Substitutions in a minibinder against Fanconi anemia core complex-associated protein 24

The starting design was a helical minibinder of 86 residues, modelled against bovine Fanconi anemia core complex-associated protein 24. All structures and binding effects described here were computed rather than measured.

Target sequence: MESNPPDSTGPMHVPFGHIVANEKWRGSQLAQGMQGKIKLVFEDGLTPVDFYLSSKSCILYITEAELVAGNGYRKRLVRVRNSNKLQGIVVVEKTQMSEQYFPAVQKFTVLDLGMVLLPVASQMEASCLIIQLVQEQTREPSKNPFLRKKRALVSEPALLRSVQQIPGVGKVKAPLLLQRFPSIQQLSNASLRELEAVVGPAAAQRIHAFFSQPR

Starting binder sequence: MSEREKALEALESIVAASEIVLSSSKDKKFSKALEKILDEAGENENRRSLLKAKFYYINLVNLVENIADNPFSLKIFRKVKRQVES

Co-folded model of the target and the binder:
Amino acid sequence: MESNPPDSTGPMHVPFGHIVANEKWRGSQLAQGMQGKIKLVFEDGLTPVDFYLSSKSCILYITEAELVAGNGYRKRLVRVRNSNKLQGIVVVEKTQMSEQYFPAVQKFTVLDLGMVLLPVASQMEASCLIIQLVQEQTREPSKNPFLRKKRALVSEPALLRSVQQIPGVGKVKAPLLLQRFPSIQQLSNASLRELEAVVGPAAAQRIHAFFSQPR
Amino acid sequence: MSEREKALEALESIVAASEIVLSSSKDKKFSKALEKILDEAGENENRRSLLKAKFYYINLVNLVENIADNPFSLKIFRKVKRQVES
């Protein structure tokens, strides 16, 4: 896409090696922690966005004071979530003063809005985080629509650690189950009869009941 | 083991425990949010970074421990978390 188009109706332009920061952050600890490591350009009129990391990604920063003051931050989050072209990363100050409010922030941000939420203990920690996100080339928001996302790749030791905690399963039965059902998804969908073939009727009933209804 | 390898092992264990929580949950909003984080945590680019491995670990733990609706799978999740943090 053209950079600096005359009509300026496109996405925010973020020059290479720069972060575009909302003017309200001028002089803050957060801005000071980034200066000298990355170039900040301060702009008016960026609300609801606090920092643009690229034309496609931004930071919404929720301070301790905002959390203590109430739910006013929610409007900013909704406005960014409703944007089709901008990936918002929500950074929240989780301190001793604000931690009591964190469950509500998480429910709203993650459950209701489906946005990424990253807690930090201070603005200095946040400055390091934001710089690292830029340096690691923040994850591409768009994928080829014909490629499916792969579910998490989990090693067999990690699977065994979790599966052997299921009621009726232990260190002996867990490897047997994973030999037949190599993922948690396949195991959770296994019929009672399929489970009985592997672990016998008593364990199979406990495992099947654990993953299905009624409990 | 290196700090990176320890962080990646911890993340993998928490991902597996989170899959158990997901498979036992009836809450549609929670399930959708958990699936999204699990998909992102499983991408190879995110697994290369110590920073991102730690952040996905924290996000999964916070989401599951604060919001999960099934106490039995939550108990399993907490036991796995304790094992990987010890």
């Amino acid at each position: 896409m053209e950079s600096n188009p005359p009509d300026s109706t496109g996405p925010m332009h973020v020059p290479f090696g720069h972060i575009v920061a909302n003017e309200k952050w001028r002089g803050s600890q957060l801005a000071q922690g980034m200066q000298g490591k990355i170039k900040l350009v301060f702009e008016d009129g960026l609300t609801p966005v606090d920092f643009y990391l690229s034309s496609k990604s931004c930071i919404l920063y929720i301070t301790e004071a905002e959390l203590v003051a109430g739910n006013g931050y929610r409007k900013r989050l909704v406005r960014v979530r409703n944007s089709n072209k901008l990936q918002g990363i929500v950074v929240v100050e989780k301190t001793q003063m604000s931690e009591q409010y964190f469950p509500a922030v998480q429910k709203f941000t993650v459950l209701d809005l489906g946005m990424v939420l990253l807690p930090v203990a201070s603005q200095m920690e946040a400055s390091c985080l934001i710089i690292q996100l830029v340096q690691e080339q923040t994850r591409e928001p768009s994928k080829n629509p014909f490629l499916r996302k792969k579910r998490a790749l989990v090693s067999e030791p990690a699977l065994l650690r979790s599966v052997q905690q299921i009621p009726g399963v232990g260190k002996v039965k867990a490897p047997l189950l994973l030999q037949r059902f190599p993922s948690i998804q396949q195991l959770s969908n296994a019929s009672l009869r399929e489970l009985e073939a592997v672990v016998g009727p008593a364990a199979a009933q406990r495992i099947h009941a654990f993953f299905s209804q009624p409990r | 083991m290196s700090e990176r390898e320890k962080a990646l092992e911890a993340l993998e264990s928490i991902v597996a425990a989170s899959e158990i929580v997901l498979s036992s949950s009836k809450d549609k909003k929670f399930s959708k949010a958990l699936e999204k984080i699990l998909d992102e945590a499983g991408e190879n680019e995110n697994r290369r970074s110590l920073l991102k491995a730690k952040f996905y670990y924290i996000n999964l733990v916070n989401l599951v421990e604060n919001i999960a609706d099934n106490p039995f799978s939550l108990k399993i999740f907490r036991k796995v978390k304790r094992q990987v943090e010890s």

Helices 1 and 5 of the binder shared a hydrophobic patch, where I20 and I76 both met target I166 and F210, while polar neighbours hydrogen-bonded to target S155, R161 and Q165. Helix 2 formed salt bridges with target D112 and R151. Helix 4 ran from target L118, L129 and Q132 toward target F102, Q106 and L111. Each round below was made from the baseline, the best design up to that point, and compared with it. Residues belong to the binder unless marked as the target's.

Round 1. I67L altered a helix 4 isoleucine that rested against target L111. With it in place, predicted binding was weaker than for the baseline, which was kept. The variant could not be placed reliably on the target. Since the two isomers are similarly hydrophobic, side-chain shape may have mattered.

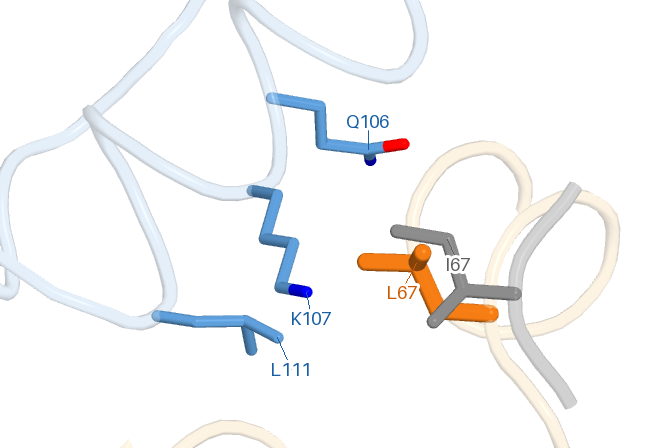
I67L beside target Q106, K107 and L111, with the old side chain gray, the new one orange and target residues blue. Throughout, dashed lines are the polar contacts of just the one model drawn; the text follows the consensus of the predictions, so the two can differ.

Round 2. G42E added an acidic side chain where a helix 2 glycine grazed target A152. The model suggested that this greatly hindered recognition, and it was dropped. No dependable complex emerged, but glutamate may have crowded a close backbone approach or disfavoured a conformation open to glycine.

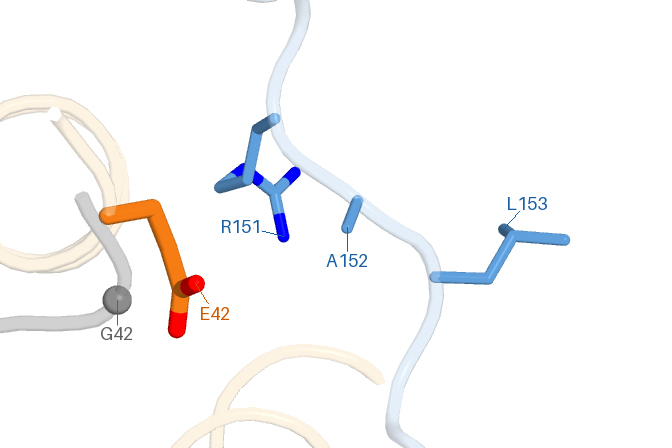
G42E with target R151, A152 and L153.

Round 3. E19W/A33H/N59S spanned helices 1, 2 and 4. E19 had paired with target R151 and touched target I184, A33 had met target L111, and N59 had hydrogen-bonded to the target L117 backbone. When the set was applied, predicted binding went down, and the baseline stood. The binding geometry was uncertain, and the cost could not be assigned to any one substitution.

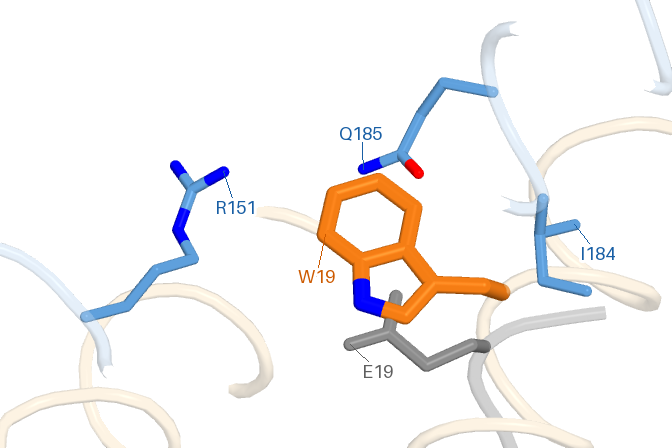
E19W with target R151, I184 and Q185.

Round 4. E12T/R47F/V84E involved helices 1, 3 and 5. E12 had hydrogen-bonded to target S155 and R47 to the target L153 backbone, while V84 lay against target R161. The combination made for a worse predicted binder and was set aside. Lost hydrogen bonds were a possible cause, though there was no trustworthy pose to show it.

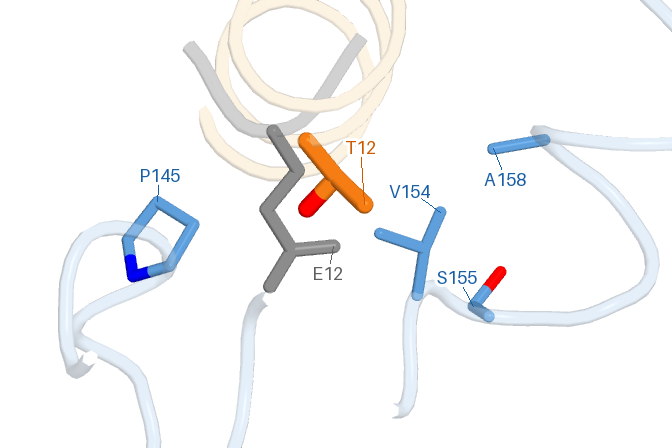
E12T near target V154, S155 and A158, with the earlier binder overlaid on the variant's pose.

Round 5. E12Q alone turned the helix 1 partner of target S155 into a neutral amide. Predicted binding was far weaker, with no reliable placement, and E12 stayed. Both replacements tried here removed the carboxylate, suggesting that its charge or its strength as a hydrogen-bond acceptor mattered. Why this variant fared worse than the preceding triple was unexplained.

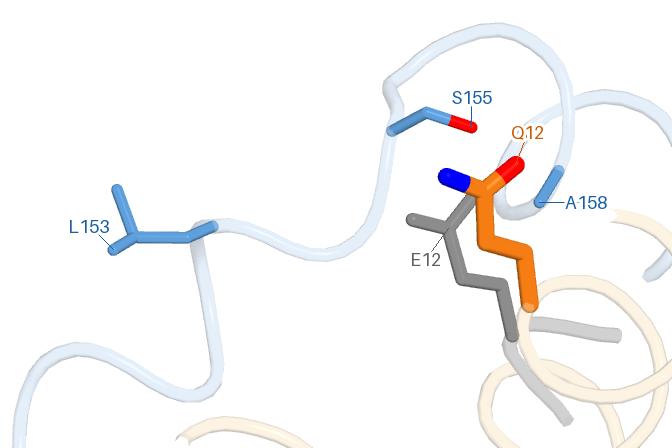
E12Q with target L153, S155 and A158.

Round 6. E19Q neutralised the helix 1 glutamate that bridged to target R151 and leaned on target I184. The model suggested little effect on recognition, so the baseline remained. Q19 kept the contact with target I184, but both its own salt bridge and that of D39 disappeared, while S23 and K26 reached target R215. The bridges apparently contributed little, or the new contacts compensated.

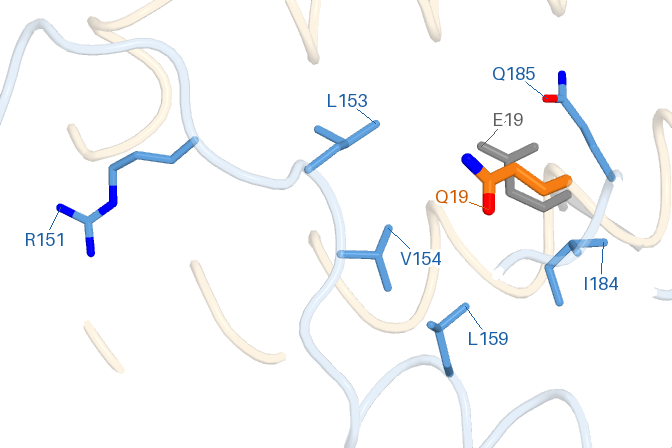
E19Q with target R151, L159, I184 and Q185.

Round 7. S23L/S24R/N70D changed two helix 1 serines and a loop asparagine. S23 had hydrogen-bonded to target S188 and touched target F211, whereas S24 and N70 only brushed target F210 and R215, respectively. Predicted binding went up sharply, and this became the baseline. L23 settled against target I184 and S188. R24 lay along target F210 and Q213 and hydrogen-bonded to the former's backbone, while D70 had no lasting contact. The longer side chains probably covered this surface more fully, although none was tested alone.

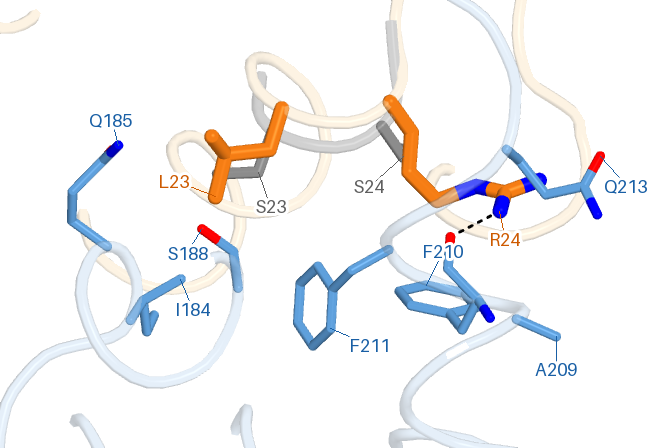
S23L/S24R with target I184, S188, F210, F211 and Q213.

Round 8. I67Q put an amide on helix 4 where isoleucine now contacted target Q106, K107 and L111. It made for a better predicted binder and was carried forward. Q67 preserved those contacts and hydrogen-bonded to target Q106 and the target P103 backbone, while N66 gave up its bond to target Q106. Glutamine seemed to combine packing with polar bonds that neither isoleucine nor leucine could offer.

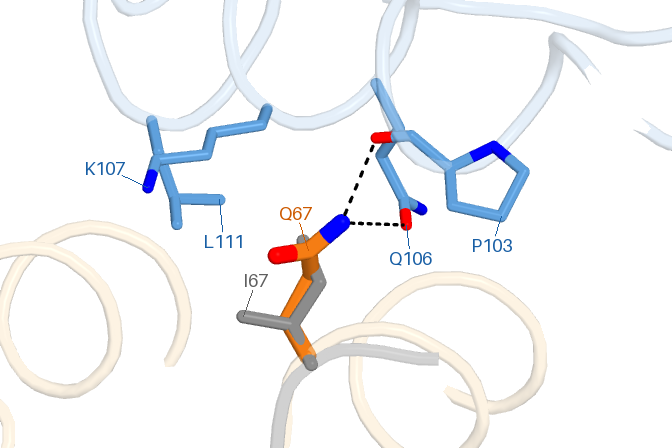
I67Q with target P103, Q106, K107 and L111.

Round 9. L38I moved the branch point of a helix 2 side chain that scarcely reached target R151. With it in place, predicted binding was slightly stronger, and it joined the baseline. I38 remained just as peripheral, and R48 drew near the similarly charged target R139. These contacts did not explain the small gain.

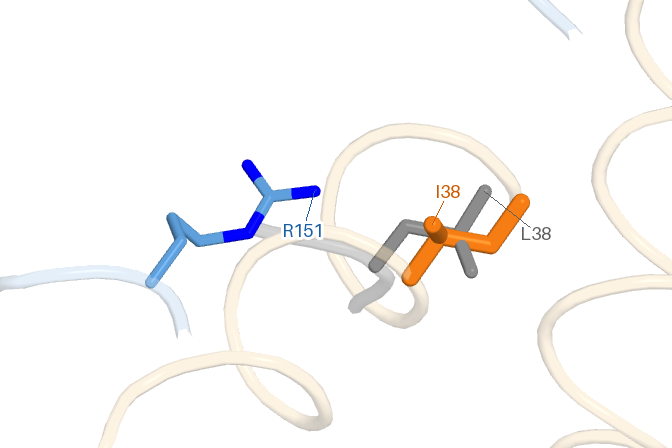
L38I with target R151.

Round 10. E9Y/I20Q/V80D altered helices 1 and 5. E9 had formed a salt bridge with target R161, I20 had nestled among target S162, I166, I184 and F210, and V80 had met target R161 and S162. The model suggested severely hindered recognition, and the set was discarded. The binder shifted, losing hydrogen bonds from E12, S13 and A17. Q20 merely skimmed target Q165, and Y9 and D80 had no stable partners. Polar groups at formerly hydrophobic positions were a plausible cause, but the individual effects were not separated.

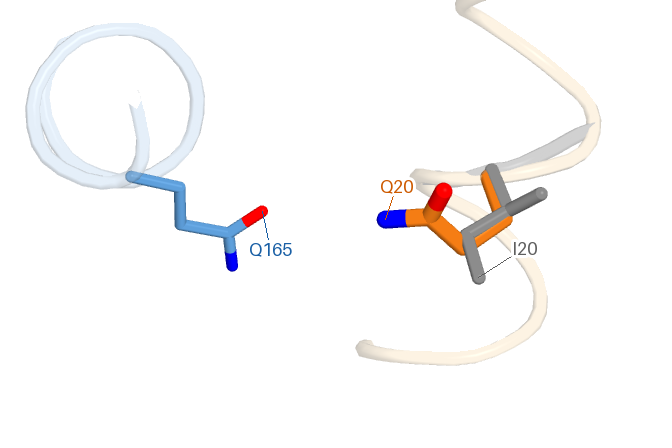
I20Q near target Q165, with the earlier binder overlaid on the variant's pose.

Round 11. E43L replaced a loop glutamate in light contact with the basic target stretch from R148 to R151. When it was applied, predicted binding stayed about flat, and E43 was retained. Leucine also sat loosely, while R24 and K26 gained contacts and L23 lost some. A negative charge here appeared dispensable.

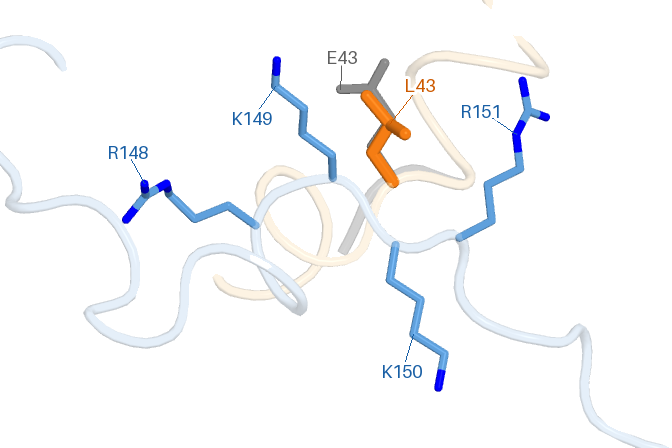
E43L with target R148, K149, K150 and R151.

Round 12. N44P removed a helix 3 asparagine whose side chain and backbone both hydrogen-bonded to the target K150 backbone. It made for an essentially unchanged predicted binder and was not adopted. Proline, which cannot donate such bonds, held no persistent contact. Gains elsewhere, including a bond from K26 to the target R215 backbone, may have offset the loss.

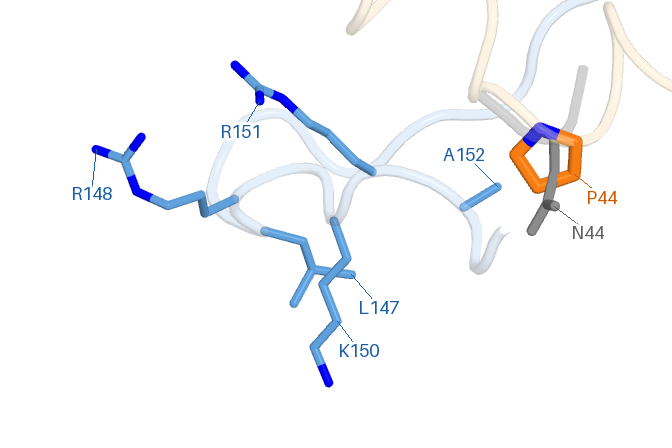
N44P with target L147, R148, K150, R151 and A152.

Round 13. E43K reversed the charge of the loop residue bordering target R148 to R151. With it in place, predicted binding was weaker, and the baseline held. K43 made only glancing contacts, and nearby E45 lost its hold on target P141 and S142 while bonding to target L147. Since leucine had been tolerated, repulsion from the basic stretch was a likelier cause than loss of the acid.

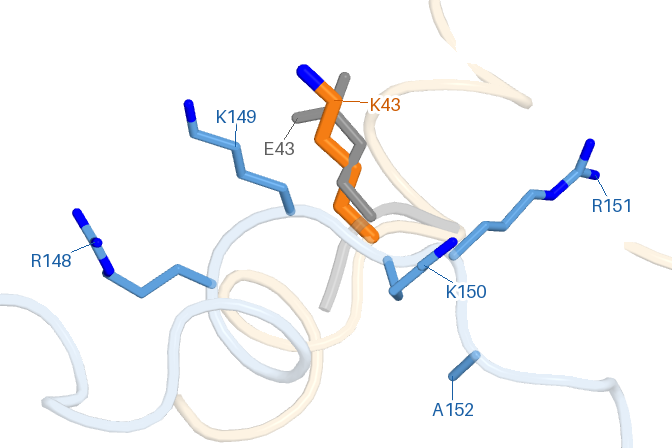
E43K with target R148, K149, K150, R151 and A152.

Round 14. N44E/K52G/F72A affected helices 3, 4 and 5. N44 had bonded to the target K150 backbone, while K52 and F72 lightly touched target E136 and F210, respectively. The model suggested poorer recognition, and the set was left behind. E44 rested on target A152, G52 had no steady partner, and A72 stayed marginal. Glycine may have destabilised its helix, but no single substitution could be blamed.

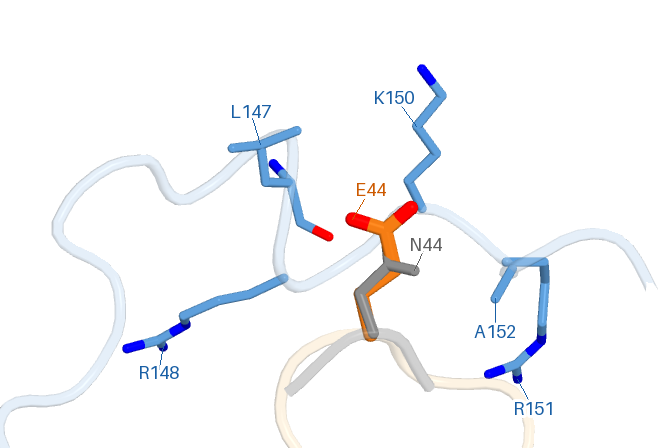
N44E with target L147, R148, K150, R151 and A152.

Round 15. N62Q lengthened a helix 4 amide lying against target F102. Predicted binding stayed roughly level, so N62 remained. Q62 kept that contact and hydrogen-bonded to target K94 and, through its backbone, to target Q106, while K36 lost its bond to target G114. The new bonds may have done little more than replace bonds to water.

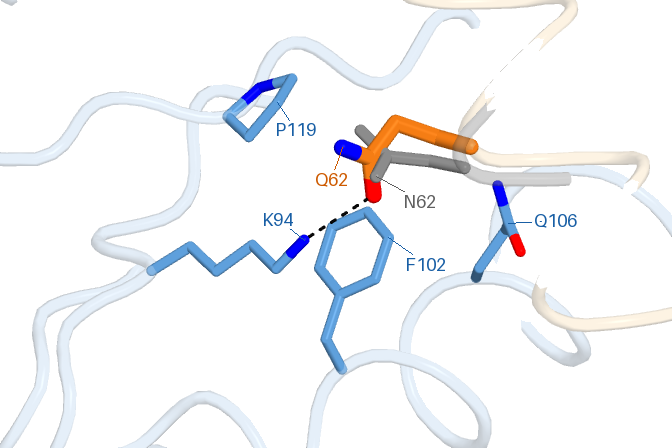
N62Q with target K94, F102, Q106 and P119.

Round 16. F55L exchanged a helix 4 aromatic ring, then resting on target L118, for a smaller aliphatic group. It made for a better predicted binder and entered the baseline. L55 contacted both target L118 and L129. Phenylalanine had also reached both in the starting design, so the advantage probably lay in an easier fit against these leucines.

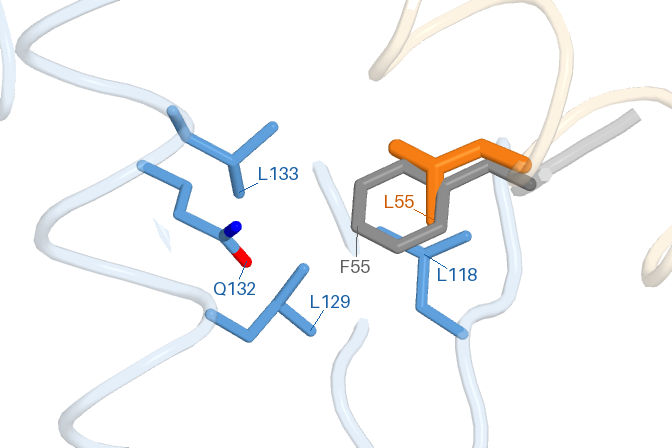
F55L with target L118, L129, Q132 and L133.

Round 17. A17Q/L51T/N66Y changed helices 1 and 4. The A17 backbone had bonded to target S162, L51 had lain against target Q132, L133 and E136, and N66 had touched target P103. With the set in place, predicted binding was about the same, and the baseline was kept. Q17 added a side-chain bond to target S162, and Y66 bonded to target K94 while covering target F102 and P103, but T51 nearly lost contact. Gains and losses may have cancelled.

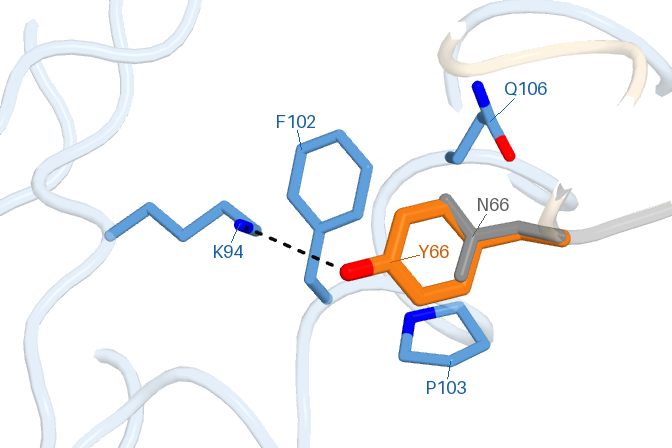
N66Y with target K94, F102, P103 and Q106.

The best design overall was that of round 16, carrying S23L/S24R/L38I/F55L/I67Q/N70D. Its predicted binding was far better than that of the start, and its interface was modelled with confidence.

Final binder sequence: MSEREKALEALESIVAASEIVLLRSKDKKFSKALEKIIDEAGENENRRSLLKAKLYYINLVNLVENQADDPFSLKIFRKVKRQVES

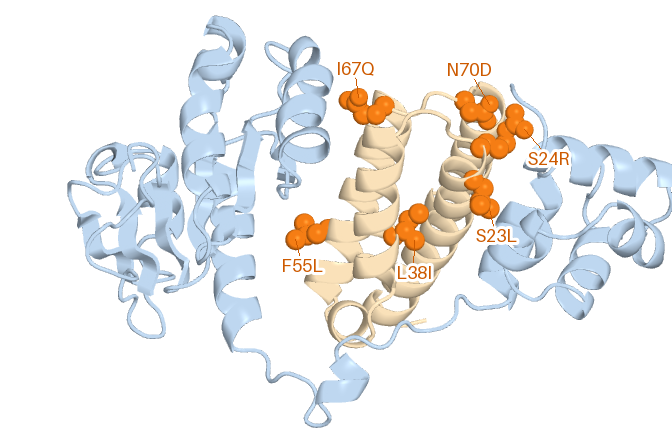
The final complex, with the target pale blue, the binder pale orange and side chains that differ from the start as orange spheres.

The predictions favoured a hydrophobic centre, with I20 and I76 against target I166 and F210 and V80 alongside, bordered by an acid at position 12 facing target S155. Toward the end of helix 1 they favoured leucine at 23 and arginine at 24, introduced together with D70, to cover the surface around target S188 and F210. On helix 4 they preferred leucine at 55 against target L118 and L129, and glutamine at 67, which could pack against target L111 while hydrogen-bonding to target P103 and Q106.

They argued against neutralising E12, replacing G42 with glutamate, putting leucine at 67, or placing a positive charge at 43 beside the target's basic stretch. Polar residues at 20 and 80 were also suspect, though tested only in combination. Positions 19, 43, 44 and 62 each tolerated a single substitution, even where salt bridges or hydrogen bonds came and went, so a polar contact alone was a poor guide to predicted affinity.